A phenylalanine in a loop sits at the heart of this site on the chalcone isomerase domain-containing protein from Methylophaga, between hydrophobic strands and a helix bearing acidic side chains.

Target: MIKQLSLLIGITCFSFSASAEGFPDSISMDGKQLQQCSKTAIKVLKFIDVGQAALFTSDCGKLPNLTSSLQLSFIYHRDFDADDFVEASETLLQRNLTASQYAEIQNELDVFNQSYQSVVEGDRYDIRLNQQGLFLLKNGIQLSHSSSQLLGKHYYQIWFGAKPFNQNLKQALLQTE

Starting minibinder: MNIGDREEVRRALEEARKAGMPNAVIKLLLKIMIEYARENGFEDMAAFLERLLKEVEEEMARQ

Predicted structure:
């Protein structure tokens, strides 16, 4: 009886772990711990589920300092092509930056974006900023890095700028009205 | 929004364009809506949305 209970508990734990891999509660970055400060669903037309996002910072409860360490993570519930990410990031940065600001980052952005890949349901992207610059990770594996501090400063305007990808997503992640 | 209502969908996309939503984002939204419509058996709506997607893609190619 005791051996059967241990086996059932083990199977149950394995099944939940295999089917429910979500965002971690915290991440380690350059000897610091960043906490998951917010998590929200991503919906199109307010009802079409496309995924989840989470924001990690060192000081939850304050607006993130986009010049310090942070991570924005996405788990996708639908498939997307690499070009979807590249095209959206380019046009959303153009929407949120002046022409001069965009020109200053365009070459670094083009290089950084070349490493985007298609995603399938369950895949995770992490957009990470630390002292070494901006990183793109897919399922924990680094795909791209830019040491440009200017790109790192502006890249998050895709989601947090004045005219973001999705206003509800911005408000939920930043916990603002 | 009723995804089965062509006029409601067209109006929502027009409002997004008036708000300055880039065509690349509208393209992405259309791709997601097409997938959703097919999953739910709205095949006439999916075909309509595919025509709109083609129009957006043609507009992007002229830019």
């Amino acid at each position: 009886m005791i051996k059967q209970l241990s086996l059932l508990i083990g199977i149950t734990c394995f099944s939940f772990s295999a089917s429910a891999e979500g965002f971690p509660d915290s991440i380690s970055m350059d000897g610091k711990q960043l906490q998951q400060c917010s998590k929200t669903a991503i919906k199109v037309l307010k009802f079409i589920d496309v995924g989840q996002a989470a924001l990690f910072t060192s000081d939850c409860g304050k607006l993130p300092n986009l010049t310090s360490s942070l991570q924005l993570s996405f788990i996708y519930h639908r498939d997307f092509d690499a070009d979807d990410f590249v095209e959206a990031s380019e046009t959303l940065l153009q929407r949120n930056l002046t022409a001069s600001q965009y020109a200053e980052i365009q070459n670094e952005l083009d290089v950084f974006n070349q490493s985007y890949q298609s995603v399938v349901e369950g895949d995770r992207y992490d957009i990470r900023l630390n002292q070494q610059g901006l990183f793109l990770l897919k399922n924990g594996i680094q795909l791209s890095h830019s040491s440009s501090q200017l790109l790192g400063k502006h890249y998050y305007q895709i989601w947090f700028g004045a005219k973001p990808f999705n206003q509800n997503l911005k408000q939920a992640l930043l916990q603002t009205e | 929004m009723n995804i089965g209502d062509r006029e409601e969908v067209r109006r929502a996309l027009e409002e997004a364009r008036k708000a300055g939503m880039p065509n690349a984002v509208i393209k992405l939204l259309l791709k997601i809506m097409i997938e959703y419509a097919r999953e739910n058996g709205f095949e006439d709506m999916a075909a309509f949305l595919e025509r709109l997607l083609k129009e957006v893609e043609e507009e992007m190619a002229r830019q």

Structures and binding outcomes here are all computed, not measured. The binder lays its second helix across that phenylalanine, target F80. Swapped residues are always the binder's, and the partners they touch are the target's. Each trial is compared with the parent sequence, the best design so far, and its swaps carry forward only if predicted binding improves.

## Trial 1

What happens to binding with I3L, L28I, I32V and F42E? In the second helix, L28 packs against target F80 and D84, and I32 against V44, V50 and F80. In loops, I3 grazes F47 and F42 has no steady partner.

Prediction: Binding probably improves, making this the parent sequence.

I28 keeps its partners, V32 adds I48, L3 brushes L45, F47 and I48, and E42 stays clear. Compact branched side chains may fit better around F80, though no swap is isolated.

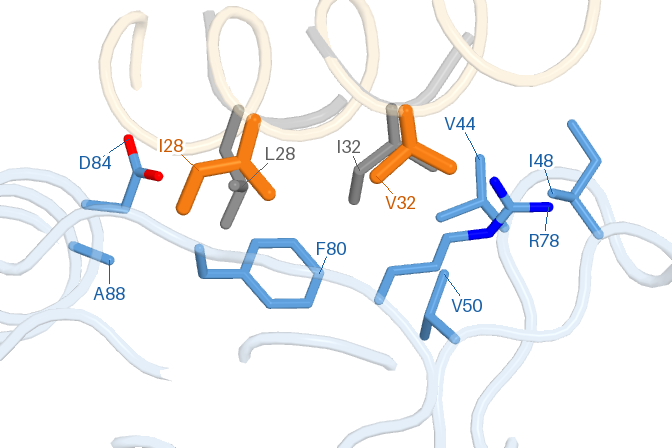
I32V and L28I near target V44, I48, V50 and F80, with old side chains gray, new ones orange and target residues blue. In every panel, a dashed line is a polar contact in that particular model; the text goes by what most predictions agree on, which may be fewer bonds.

## Trial 2

Do M21L, I28L, K31M and E39F strengthen binding? Loop residue M21 grazes target R95 and I28 meets F80 and D84. Further along the helix, K31 forms salt bridges with D81 and D84, and E39 with R78.

Prediction: No, it binds much worse.

The binder shifts, L28 reaches toward V44 and I48, and L21 brushes L45 and R95. Uncharged M31 and F39 find no steady partners, so lost charge pairing is a likely cost.

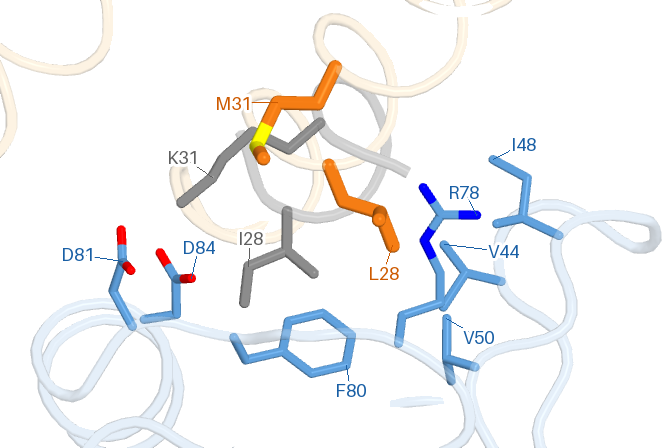
I28L and K31M near target F80, D81 and D84.

## Trial 3

What's the verdict on M1L, G20Y, V25I and E35Y? M1 touches target F47, and the G20 loop backbone hydrogen-bonds to R95. On the helix, V25 meets L92 and F165, while E35 pairs with R78.

Prediction: Unfavorable, with much weaker binding.

L1 and I25 gain neighbors, but the tyrosines only skim the arginines. The lost hydrogen bond and salt bridge may outweigh the added packing.

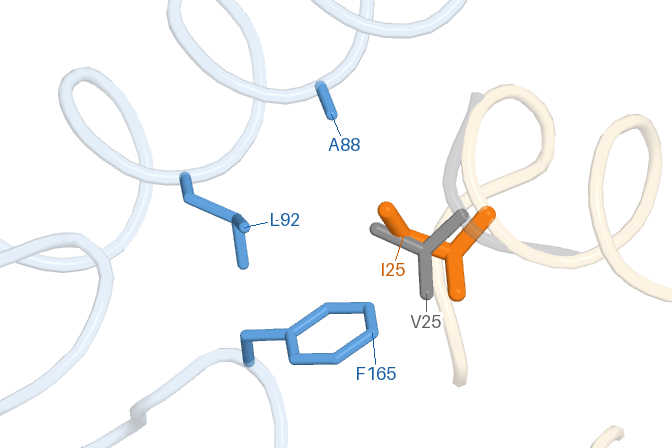
V25I near target A88, L92 and F165.

## Trial 4

What happens with K27A, L29I and V32T? K27 pairs with target E87, L29 rests on V44, and V32 sits among V44, I48, V50 and F80.

Prediction: Binding probably deteriorates sharply.

A27 loses its partner, I29 barely reaches V44, and T32 keeps only V44. Threonine resembles valine in shape, but its hydroxyl likely suits this oily patch poorly.

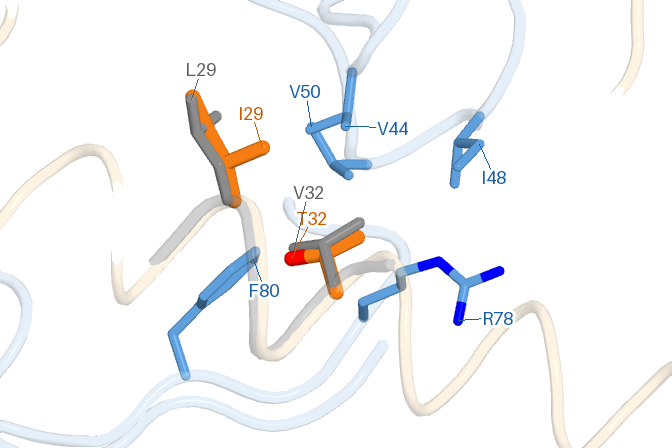
V32T and L29I near target V44, I48, V50 and F80.

## Trial 5

Do L3I, I28V, Y36M and M60V help? L3 brushes the target's L45, F47 and I48, I28 meets F80 and D84, and Y36 covers F47 and I48. M60, in the third helix, grazes E87.

Prediction: No, binding falls steeply.

V28 keeps its partners, I3 and V60 lose theirs, and M36 turns to R78. Losing the aromatic cover over F47 and I48 plausibly contributes.

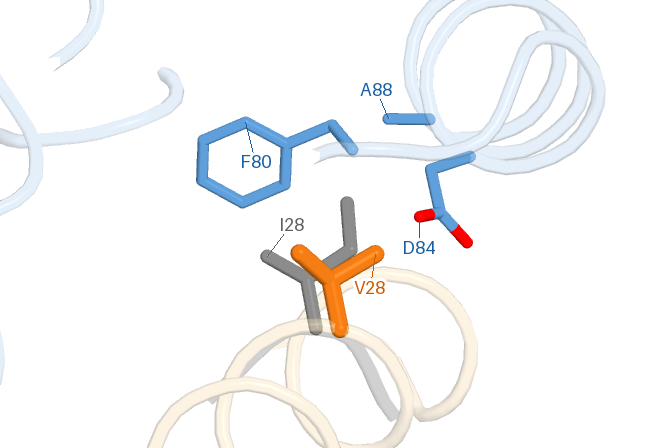
I28V near target F80, D84 and A88.

## Trial 6

What's the verdict on I28R, E35D and Y36V? I28 lies against target F80 and D84, E35 pairs with R78, and Y36 contacts F47 and I48.

Prediction: Unfavorable, with far weaker binding.

No reliable pose emerges, so contacts cannot explain this. A long, charged arginine beside F80 is one suspect.

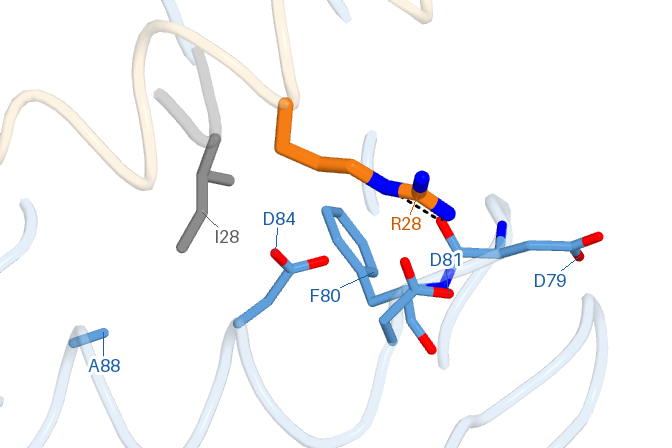
I28R near target F80, D81 and D84.

## Trial 7

What happens with P22T, K27Q and E35D? P22, just before the second helix, nestles against target T91, L92 and R95. K27 pairs with E87, and E35 with R78.

Prediction: Binding probably deteriorates.

T22 hydrogen-bonds to T91 but leaves L92, and both salt bridges disappear. Glutamine lacks the charge, and aspartate may lack the reach.

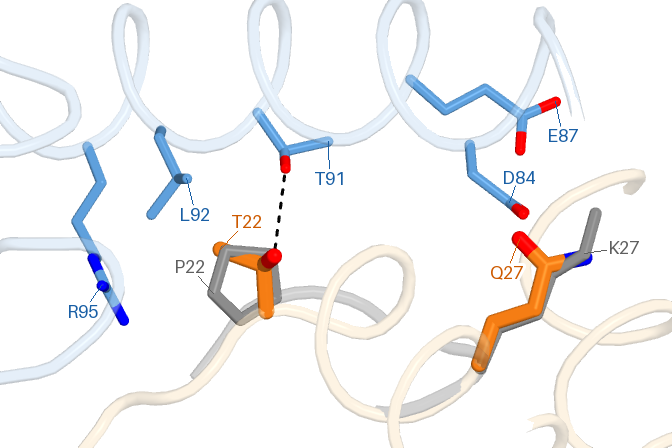
P22T and K27Q near target E87, T91, L92 and R95.

## Trial 8

Do L3I, A24K and V32I strengthen binding? L3 skims target L45, F47 and I48. A24, early in the helix, touches E87 and T91, while V32 meets V44, I48, V50 and F80.

Prediction: No, it binds worse.

I3 settles on F47, and K24 keeps alanine's partners without forming a salt bridge. I32 loses V44 and I48, hinting that valine fits better.

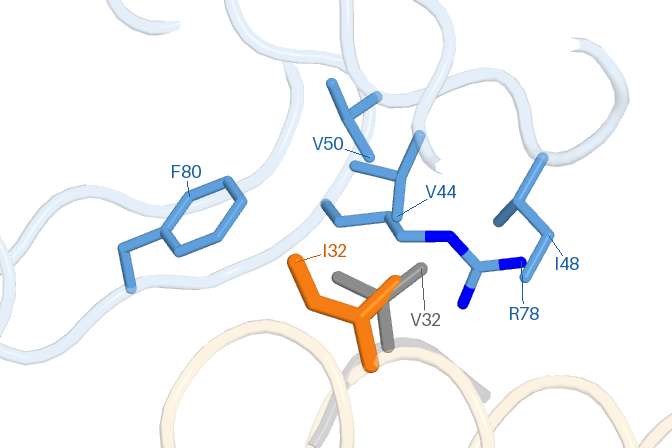
V32I near target V44, I48, V50 and F80.

## Trial 9

What's the verdict on P22M, K27E, M33L and M60I? P22 contacts target T91, L92 and R95, and K27 pairs with E87. M33 rests on L45, and M60 grazes E87.

Prediction: Unfavorable, with much weaker binding.

The complex has no dependable pose to inspect. Glutamate at 27 could be repelled by target D84 and E87.

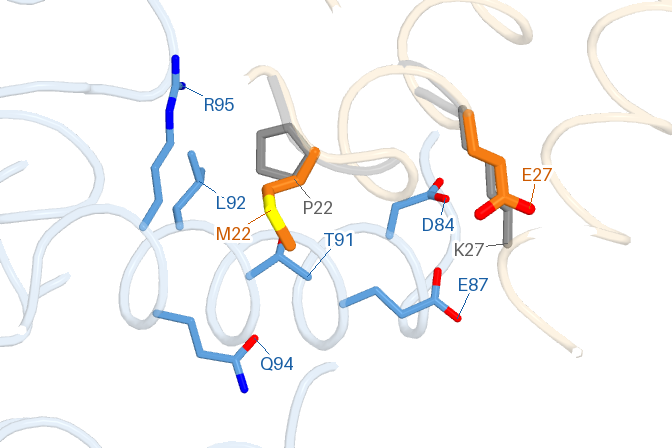
P22M and K27E, laid onto the parent's pose, near target D84, E87, T91 and R95.

## Trial 10

What happens with P22A, I28L, Y36F and E39Y? P22 meets target T91, L92 and R95, I28 meets F80 and D84, Y36 covers F47 and I48, and E39 pairs with R78.

Prediction: Binding probably deteriorates greatly.

L28 and F36 keep their partners, but A22 barely reaches the target and Y39 disengages. Lost proline packing and charge pairing are the likelier causes.

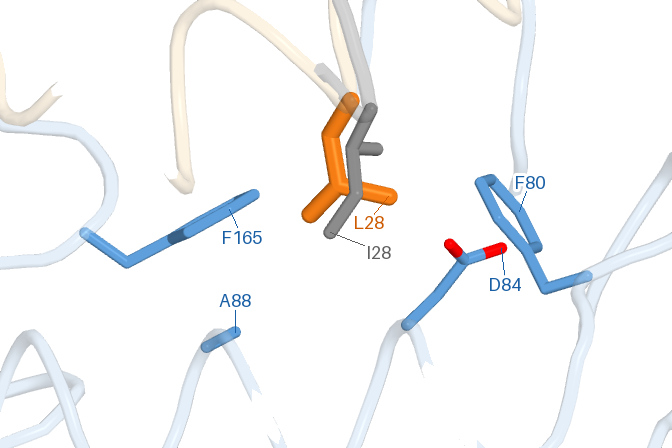
I28L near target F80, D84, A88 and F165.

## Trial 11

Do M1L, P22V, V32Y and E39Y help? M1 touches target F47, P22 the T91–R95 stretch, and V32 the patch around V50 and F80. E39 pairs with R78.

Prediction: No, it binds far worse.

The binder moves, bringing V22 to A88 and F165. L1 and Y39 lose contact, and Y32 keeps only I48, perhaps too bulky for valine's place.

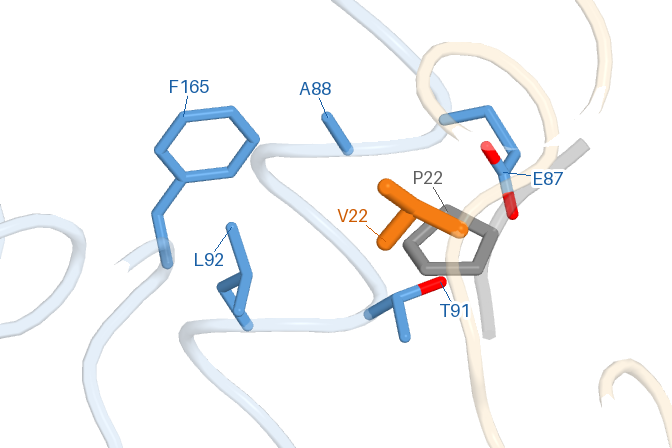
P22V near target A88, T91, L92 and F165, with the old binder laid onto the new pose.

## Trial 12

What's the verdict on V25T, K27R, I28F and Y36F? V25 meets target L92 and F165, K27 pairs with E87, I28 touches F80 and D84, and Y36 covers F47 and I48.

Prediction: Unfavorable, with sharply weaker binding.

R27 bridges D84 and E87, F28 meets V44, F80 and F165, and F36 holds its place. T25 loses both hydrophobic partners, so its polarity, or the bulk of F28, may be responsible.

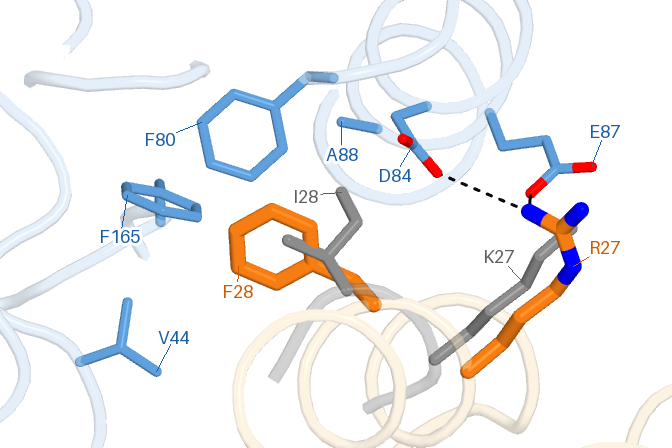
I28F and K27R near target F80, D84, E87 and F165.

## Trial 13

What happens with L3F, V25W and Y36V? L3 brushes target L45, F47 and I48, V25 touches L92 and F165, and Y36 lies over F47 and I48.

Prediction: Binding probably deteriorates steeply.

F3 reaches I48, W25 keeps only F165, and V36 merely skims I48 and R78. Tryptophan may be too large for its spot, and valine too short to cover F47.

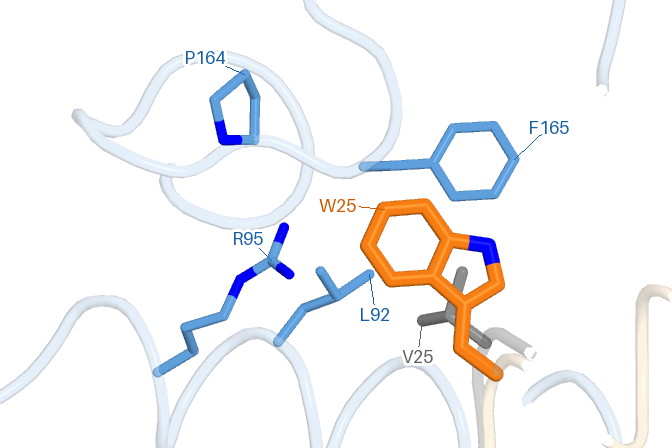
V25W near target L92, R95 and F165.

## Trial 14

Do N2I, G20Q, K27N and E35Y strengthen binding? N2 grazes target F47, the G20 backbone bonds to R95, K27 pairs with E87, and E35 with R78.

Prediction: No, it binds much worse.

Without a trustworthy pose the cause is uncertain, although neutral residues at 27 and 35 cannot form salt bridges.

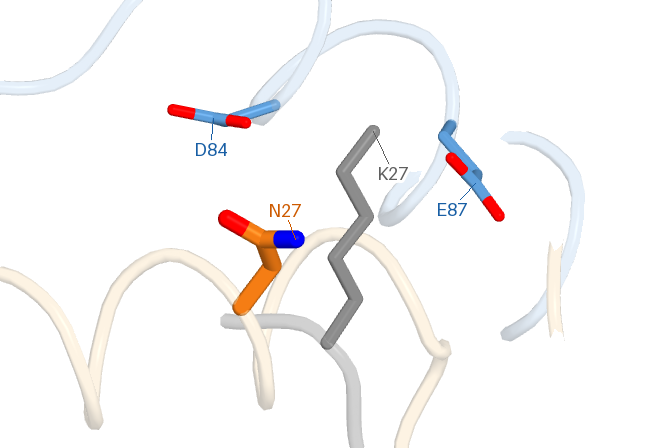
K27N near target D84 and E87.

## Trial 15

What's the verdict on A24L, K31R and E39R? A24 touches target E87 and T91, K31 pairs with D81 and D84, and E39 with R78.

Prediction: Unfavorable, with far weaker binding.

L24 and R31 keep their partners, but R39 pairs with D79 instead, and binder K27 loses E87. Reversing the charge beside R78 may unsettle the helix, despite new contacts from the binder's first helix.

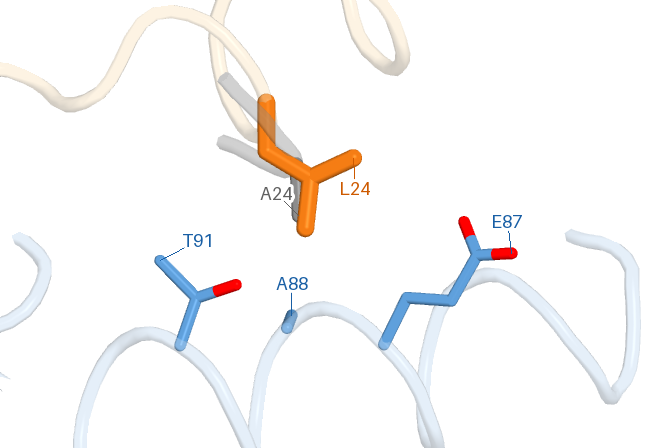
A24L near target E87, A88 and T91.

## Trial 16

What happens with M1Q, L3I and A24I? M1 touches target F47, L3 brushes L45, F47 and I48, and A24 meets E87 and T91.

Prediction: Binding probably improves, making this the parent sequence.

Q1 keeps F47, I3 rests on L45, and I24 spreads across D84, E87, A88 and T91. Binder K27 switches from E87 to D84, while P22 and V25 leave L92. Fuller packing against the target helix may explain the gain, though A24I is not isolated.

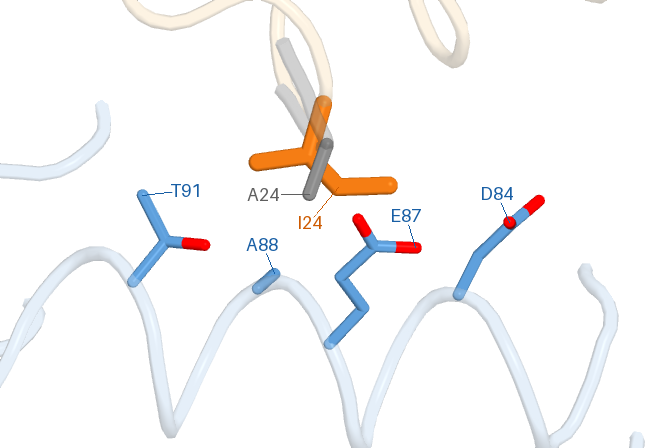
A24I near target D84, E87, A88 and T91.

## What this target wants

The best design by prediction comes from trial 16. It carries M1Q, A24I, L28I, I32V and F42E, with position 3 back to isoleucine.

Final sequence: QNIGDREEVRRALEEARKAGMPNIVIKILLKVMIEYARENGEEDMAAFLERLLKEVEEEMARQ

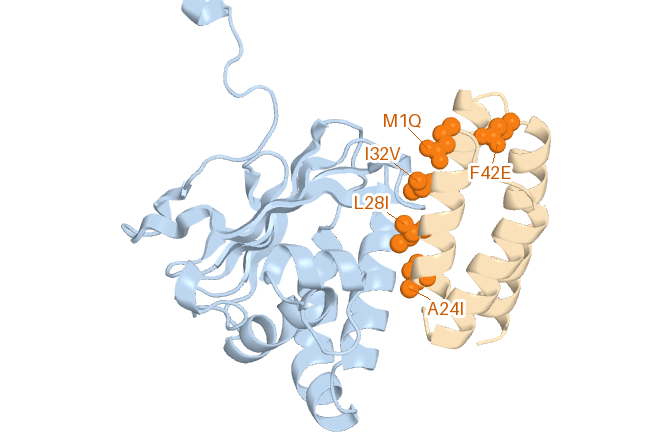
The whole final complex, target pale blue and binder pale orange, with side chains that differ from the start as orange spheres.

The predictions favor compact, branched hydrophobic residues along the binder's second helix: I24 against the target helix, V25 at F165, I28 at F80, and V32 among V44, V50 and F80. L29 and M33 extend the packing over V44 and L45, and aromatic Y36 covers F47 and I48.

Around this core, they favor lysines at 27 and 31 facing target D84 and D81, and glutamates at 35 and 39 facing R78. In the preceding loop, G20 bonds to R95 through its backbone and P22 packs against T91 and R95.

Designs fare worse in the models when they remove or reverse those charges, replace G20 or P22, put polar or bulky residues at 25, 28 or 32, or lose the ring at 36. Because swaps always come in groups, each preference remains an inference.